# Mutations in a minibinder designed against ribosomal protein bL9

The target was large ribosomal subunit protein bL9 from Myxococcota.

Target sequence: MAKRHVQVVLKKDVDNLGLSGDVVRVRPGFARNFLIPRGKAVIASRENVKQIEHEKALALQRLEKMREAAQEAAKKFDGVELHVAKQVADMDTGKLFGAVSVADIMQALEVRGITDIDKKQVILPEEPIKQTGSYEVTIQLVAGVEVPVKLEVKTAA

Starting binder: GSDDELEELFELVLRIYAGLYSESYWDYLSRNPEAKRIFRELRRLFKEWRRAKKRLEYNPKPSRKEYREYSRAKLEFENQMFKFLKLKPQ

Predicted structure:
């Protein structure tokens, strides 16, 4: 017999069995009486391979549509130059009192009428911006699309 | 937003993974160490992206480094999702 097993997909890490997302073969009683009632697994259903591949294709199509929309949205940044005015600590060197922050970039975007960017999408250069001058920031859209945007940092009057 | 849509896509990936296991398709993934590695890395990157996102949301004044960590984690997760979804059984 009666060496039946069922396949389950783990929803959580289970000691000595596997990690979340693993498919494991277990005895039906273990699945039915322990794993499933405690929300640790779901039965891996038998499905048509053609239907599974169709669902993967739809998911890929959806991700590619996100990329295409992001590439189109990126066009609004063509030729855009952001301006940030900061208080200067040293007029001779252009050294700023404080480094340019994500909040400064968000305000500059708003001035340009760009209001659909979240602060998490703003990527400042690795080295902090502590002087007046010309710089580049990156706006991270979605599906791997990133847009470089020119930044001009000036003294506040 | 786009983060919500990415999370929905990953939930769809989990349902594909959870609901697919006919013997023929799962036999492919089980016998293909590359496919298993790609999925495990996708899962790891999802967790890292979610963790980095929470770090930003939990901190009222995130550092420049925390923003960069989030952006890198998101990009790596997105690239791995493309890689997983482009897998074909053989």
């Amino acid at each position: 017999m009666a060496k039946r097993h069922v396949q389950v997909v783990l929803k959580k890490d289970v000691d000595n069995l596997g990690l979340s997302g693993d498919v494991v073969r277990v005895r039906p009683g273990f699945a039915r009486n322990f794993l499933i009632p405690r929300g640790k697994a779901v039965i891996a259903s038998r499905e048509n391979v053609k239907q599974i591949e169709h669902e993967k294709a739809l998911a890929l199509q959806r991700l590619e549509k996100m990329r295409e929309a992001a590439q189109e949205a990126a066009k609004k940044f063509d030729g855009v130059e952001l301006h940030v005015a900061k208080q200067v600590a040293d007029m001779d060197t252009g050294k700023l009192f404080g480094a340019v922050s994500v909040a400064d970039i968000m305000q500059a975007l708003e001035v340009r009428g760009i209001t659909d960017i979240d602060k998490k999408q703003v990527i400042l250069p690795e080295e902090p911006i502590k002087q007046t001058g010309s710089y580049e920031v990156t706006i991270q859209l979605v599906a791997g699309v990133e847009v470089p945007v020119k930044l001009e940092v000036k003294t506040a009057a | 937003g786009s983060d919500d849509e990415l999370e929905e896509l990953f939930e769809l990936v989990l349902r594909i993974y959870a609901g697919l296991y006919s013997e023929s398709y799962w036999d492919y993934l089980s016998r293909n160490p590359e496919a298993k590695r790609i999925f495990r890395e996708l899962r790891r990157l999802f967790k890292e992206w979610r963790r980095a996102k929470k770090r930003l949301e939990y901190n009222p004044k995130p550092s420049r480094k925390e923003y960069r960590e989030y952006s890198r984690a998101k990009l790596e997760f997105e690239n791995q999702m493309f890689k997983f979804l482009k897998l074909k059984p053989q």

All structures and binding outcomes are computed predictions, with no measurements behind them.

Candidate 1. Ser22Arg was introduced in binder helix 1, and the predicted outcome was an improvement. Serine had hydrogen-bonded to the backbone of target Glu47, whereas arginine lay against target Ala44, Ser45 and Arg46. The broader contact probably outweighed the nearby like charge of Arg46. This candidate became the parent.

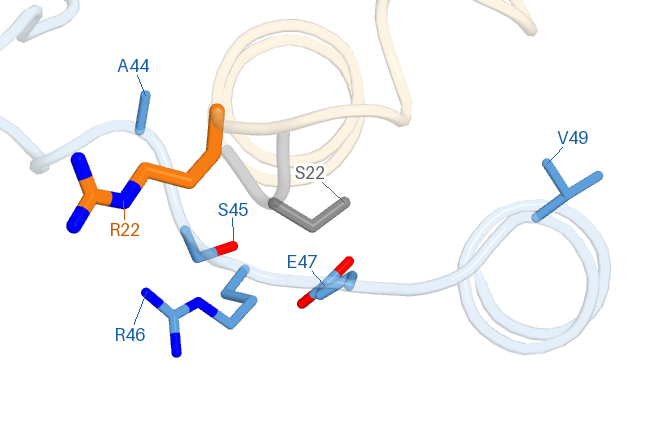
Ser22Arg beside target Ala44 to Glu47, with the old side chain gray, the new one orange and target residues blue. Only one of the repeated predictions is pictured each time, with dashes for its possible hydrogen bonds; some don't hold up in repeat predictions, and the text doesn't count them.

Candidate 2. Glu23Asn and Leu56Lys appeared to impair predicted binding severely. Loop residue 23 exchanged a salt bridge with target Arg46 for contacts with Ile52 and the Glu47 backbone. In helix 2, residue 56 lost its packing against target Lys120, which a lysine might repel. Neither mutation was kept.

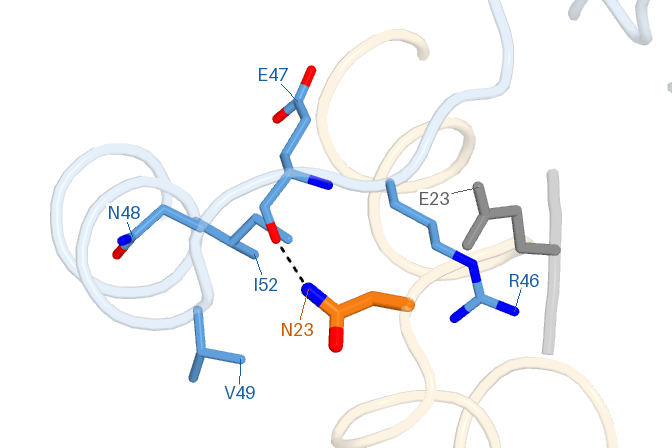
Glu23Asn near target Arg46, Glu47 and Ile52, with the old binder laid onto the new pose.

Candidate 3. With Ser2Asp in helix 1, the binder roughly matched the parent in the prediction. Both side chains rested on target Val142, so the added charge apparently mattered little. The parent was retained.

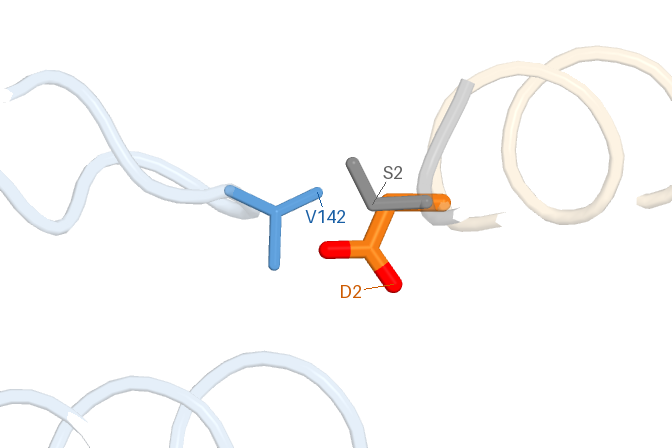
Ser2Asp beside target Val142.

Candidate 4. Once Tyr21Arg and Glu23Asn were introduced, the binder was predicted to bind about as before. In helix 1, residue 21 kept target Val23 but lost Gln7, while Asn23 again traded the salt bridge for a backbone hydrogen bond. This implicated Leu56Lys in candidate 2, although Arg21 might have compensated here. The parent stood.

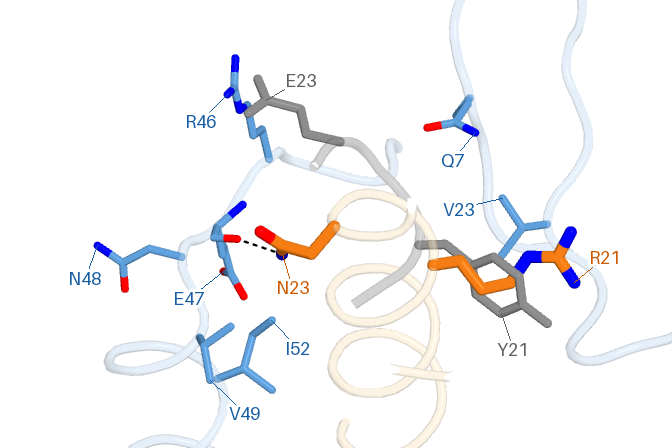
Tyr21Arg and Glu23Asn near target Gln7, Val23, Arg46 and Glu47.

Candidate 5. Ser71Ala was made in helix 3, and predicted binding was essentially unchanged. Alanine preserved the packing on target Ile123 and the main-chain hydrogen bond to Gln140, suggesting that the serine hydroxyl was dispensable. The mutation was not adopted.

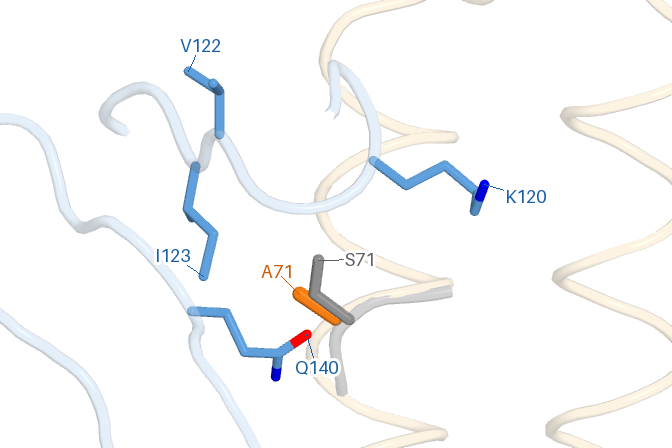
Ser71Ala beside target Ile123 and Gln140.

Candidate 6. Leu14Met and Lys86Leu appeared to weaken modelled binding and were dropped. In helix 1, methionine did not hold leucine's contacts with target Val9 and Lys11. In helix 3, Leu86 still touched target Leu60 and removed a like charge near Arg67, making position 14 the likelier cause.

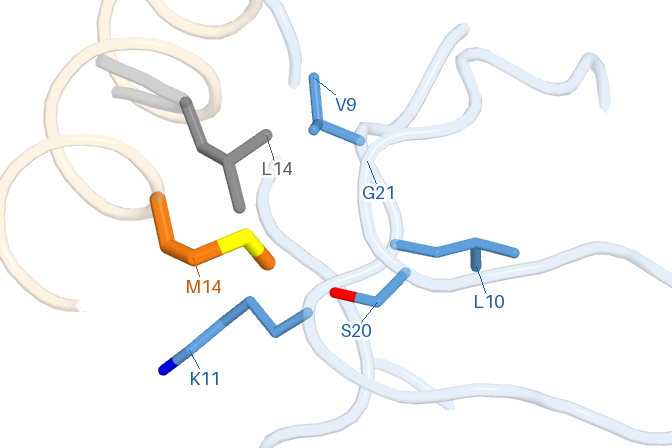
Leu14Met near target Val9 and Lys11.

Candidate 7. With Glu8Arg, Leu9Ile, Arg64Ile and Ser71Asp, the binder fell far below the parent in the prediction. Arg8 gave up a salt bridge to target Arg62, and Ile9 shifted from target Ala59 toward Met66. In helix 3, Ile64 could not reproduce arginine's hydrogen bonds to the target backbone at Pro125 and Glu126, while Asp71 put negative charge near target Glu146. Any of these could have contributed, and all were discarded.

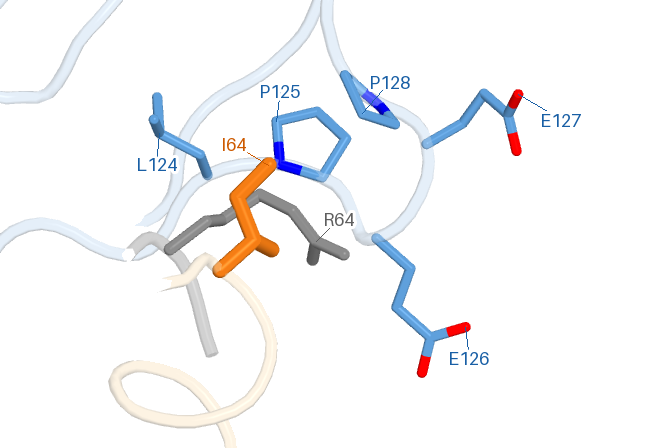
Arg64Ile beside target Leu124 to Pro128.

Candidate 8. Once Leu9Phe was placed in helix 1, the binder was predicted to bind more loosely. Leucine had nestled against Ala59, Arg62 and Leu63 on a target helix. Phenylalanine lost Leu63, and binder Leu14 and Ala18 lost target contacts too, suggesting that the bulkier ring disturbed the seating of helix 1. Leu9 was retained.

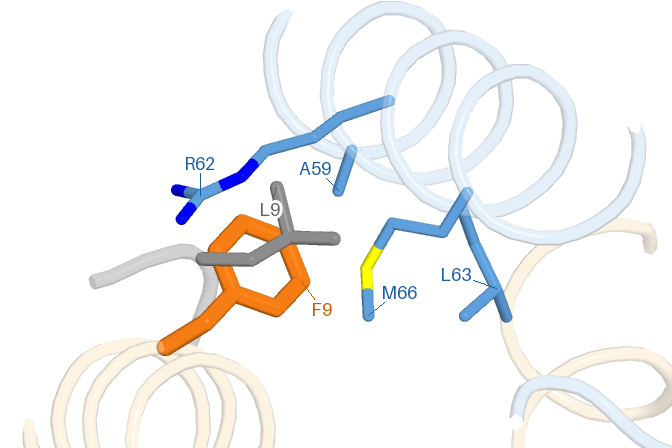
Leu9Phe against target Ala59, Arg62 and Leu63.

Candidate 9. Leu14Trp, Tyr25Ser, Arg68Lys and Ser71Thr were combined, and the predicted outcome was a decline. Trp14 added contact with target Leu10, and loop residue 25 had no stable partner before or after. In helix 3, Lys68 lost arginine's hydrogen bond to the target Leu124 backbone, and Thr71 left target Ile123. These losses may have outweighed the gain, and the parent stood.

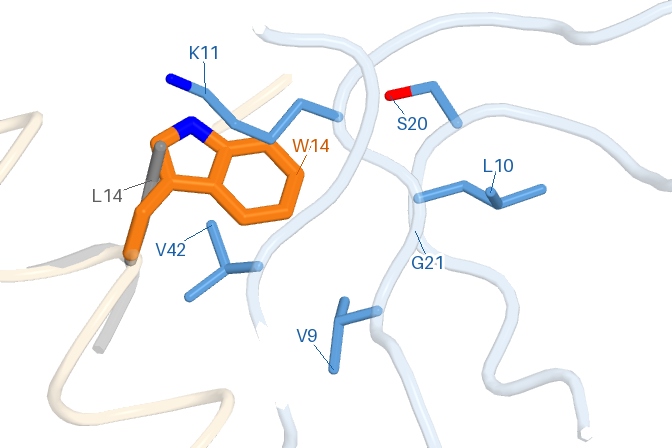
Leu14Trp beside target Val9, Leu10 and Lys11.

Candidate 10. Ser2Asp, Tyr21Arg, Tyr25Asp and Pro89Ile appeared to improve predicted binding. In the C-terminal loop, proline had touched only target Glu53, whereas isoleucine also reached Val49, Ile52 and Lys56. Asp2 stayed on target Val142, Arg21 kept Val23 but lost Gln7, and Asp25 made no lasting contact. Added nonpolar packing at position 89 was a plausible cause, though it was not isolated. All four mutations entered the parent.

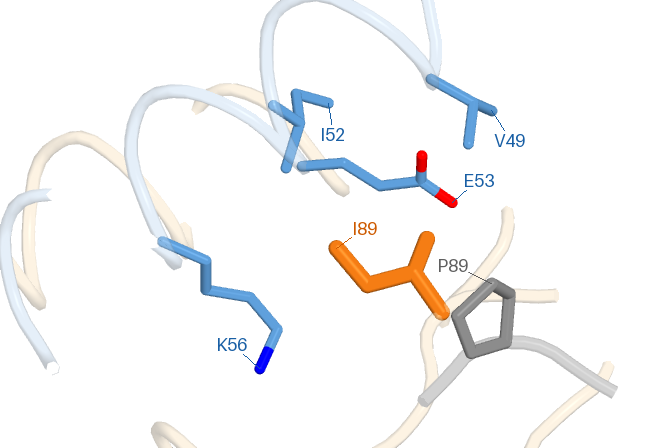
Pro89Ile against target Val49, Ile52, Glu53 and Lys56.

Candidate 11. With Phe46Tyr in helix 2, the binder was predicted to perform about as well as the parent. Phenylalanine had only grazed target Ser20, and tyrosine found no consistent partner, as might be expected at the interface's edge. The mutation was not kept.

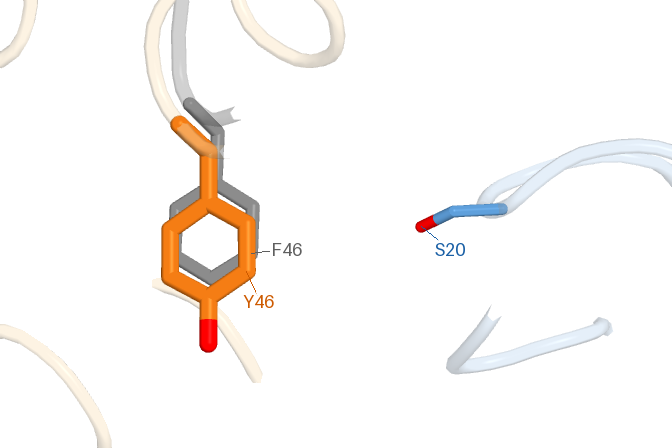
Phe46Tyr near target Ser20.

Candidate 12. Once Arg15Lys, Arg43Met, Glu78Asn and Leu87Ala were introduced, the binder was predicted to bind far more loosely. In helix 2, Met43 forfeited a salt bridge to target Asp22 and a hydrogen bond to the Gly21 backbone. In helix 3, the shorter Asn78 bonded to target Arg67 instead of the backbone of Ala143 and Gly144. Lys15 and Ala87 preserved their predecessors' contacts, so positions 43 and 78 were the stronger suspects. The parent was retained.

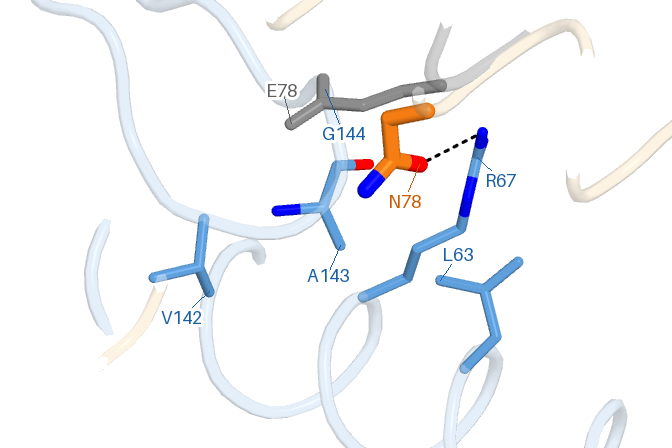
Glu78Asn near target Arg67, Ala143 and Gly144.

Candidate 13. Glu5Met, Phe10Leu, Tyr70Ala and Ser71Leu were applied, and the predicted outcome was a large decline. In helix 1, Met5 lost the salt bridge to target Arg62, and Leu10 gave up a marginal contact with Ser20. In helix 3, Ala70 no longer reached target Lys120, and Leu71 lost the main-chain bond to Gln140, perhaps through crowding. The effects could not be separated, and none of the mutations was kept.

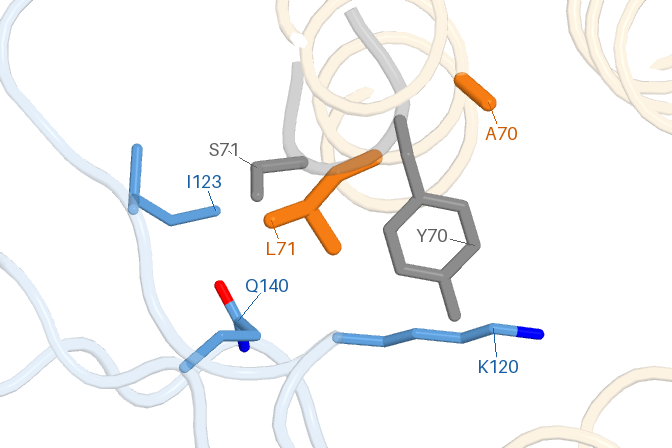
Tyr70Ala and Ser71Leu beside target Lys120, Ile123 and Gln140.

Candidate 14. Arg64Lys, Met81Arg, Phe82Leu and Phe84Leu, all in helix 3, appeared to impair predicted binding severely, and the binder could not be placed reliably. In the parent, Arg64 had bonded to the target backbone, Met81 had touched target Leu63, Phe82 had covered Leu60, Leu63, Arg67 and Ala143, and Phe84 had made a main-chain bond to Lys56. Adding charge and removing a ring at this largely nonpolar patch may have been costly, but no new contacts could confirm it. The parent stood.

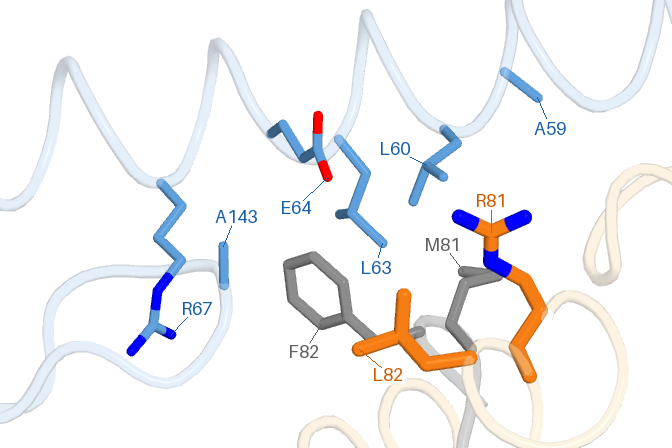
Met81Arg and Phe82Leu near target Leu60, Leu63 and Arg67, with the variant laid onto the earlier design's pose.

Candidate 15. With Glu23Asn and Ser71Ala, the binder outperformed the parent in the prediction. Glu23 now only brushed target His5 to Gln7, so asparagine gained its bond to the Glu47 backbone without sacrificing a salt bridge. Ala71 kept serine's contacts, and binder Arg21 paired with target Asp22. Each mutation had appeared in an earlier neutral candidate, so the benefit may have depended on their combination or on the changed parent. Both were kept.

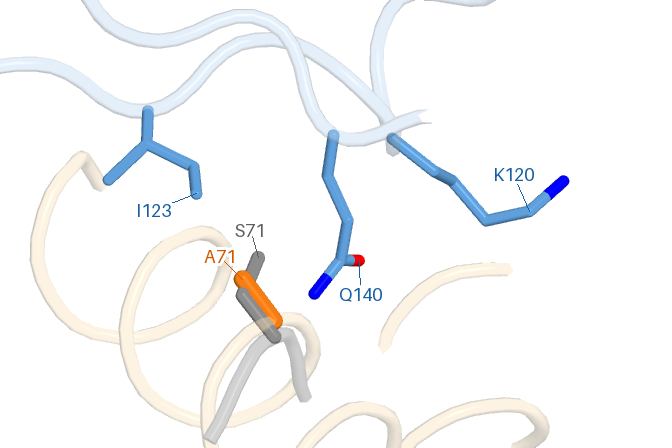
Ser71Ala beside target Ile123 and Gln140.

Candidate 15 was the best design overall and was predicted to bind far better than the start, with a confidently modelled interface. It carried Ser2Asp, Tyr21Arg, Ser22Arg, Glu23Asn, Tyr25Asp, Ser71Ala and Pro89Ile.

Final binder: GDDDELEELFELVLRIYAGLRRNSDWDYLSRNPEAKRIFRELRRLFKEWRRAKKRLEYNPKPSRKEYREYARAKLEFENQMFKFLKLKIQ

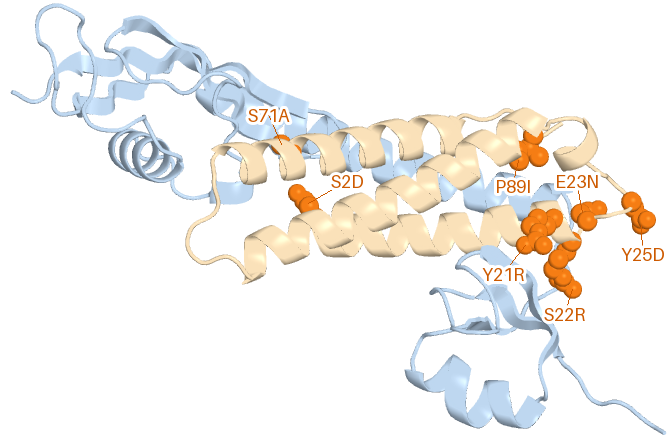
The final complex, with the target pale blue, the binder pale orange and mutated side chains as orange spheres.

The predictions favored nonpolar binder residues along the target helix spanning Val49 to Arg67: Leu9, Met81, Phe82 and Ile89. They also favored binder Leu56 and Tyr70 against target Lys120, and Leu14 near Lys11. Target backbone was best met by polar side chains, namely binder Arg22 and Asn23 at Ser45 to Glu47, Arg64 and Arg68 at Leu124 to Glu126, and Glu78 at Ala143 and Gly144. Complementary charges paired binder Glu5 and Glu8 with target Arg62, and binder Arg21 and Arg43 with target Asp22.

The predictions argued against an aromatic ring at binder position 9. Less certainly, because these mutations came in groups, they disfavored positive charge at 56 or 81, anything larger than serine at 71, and shortening Arg64, Arg68 or Glu78.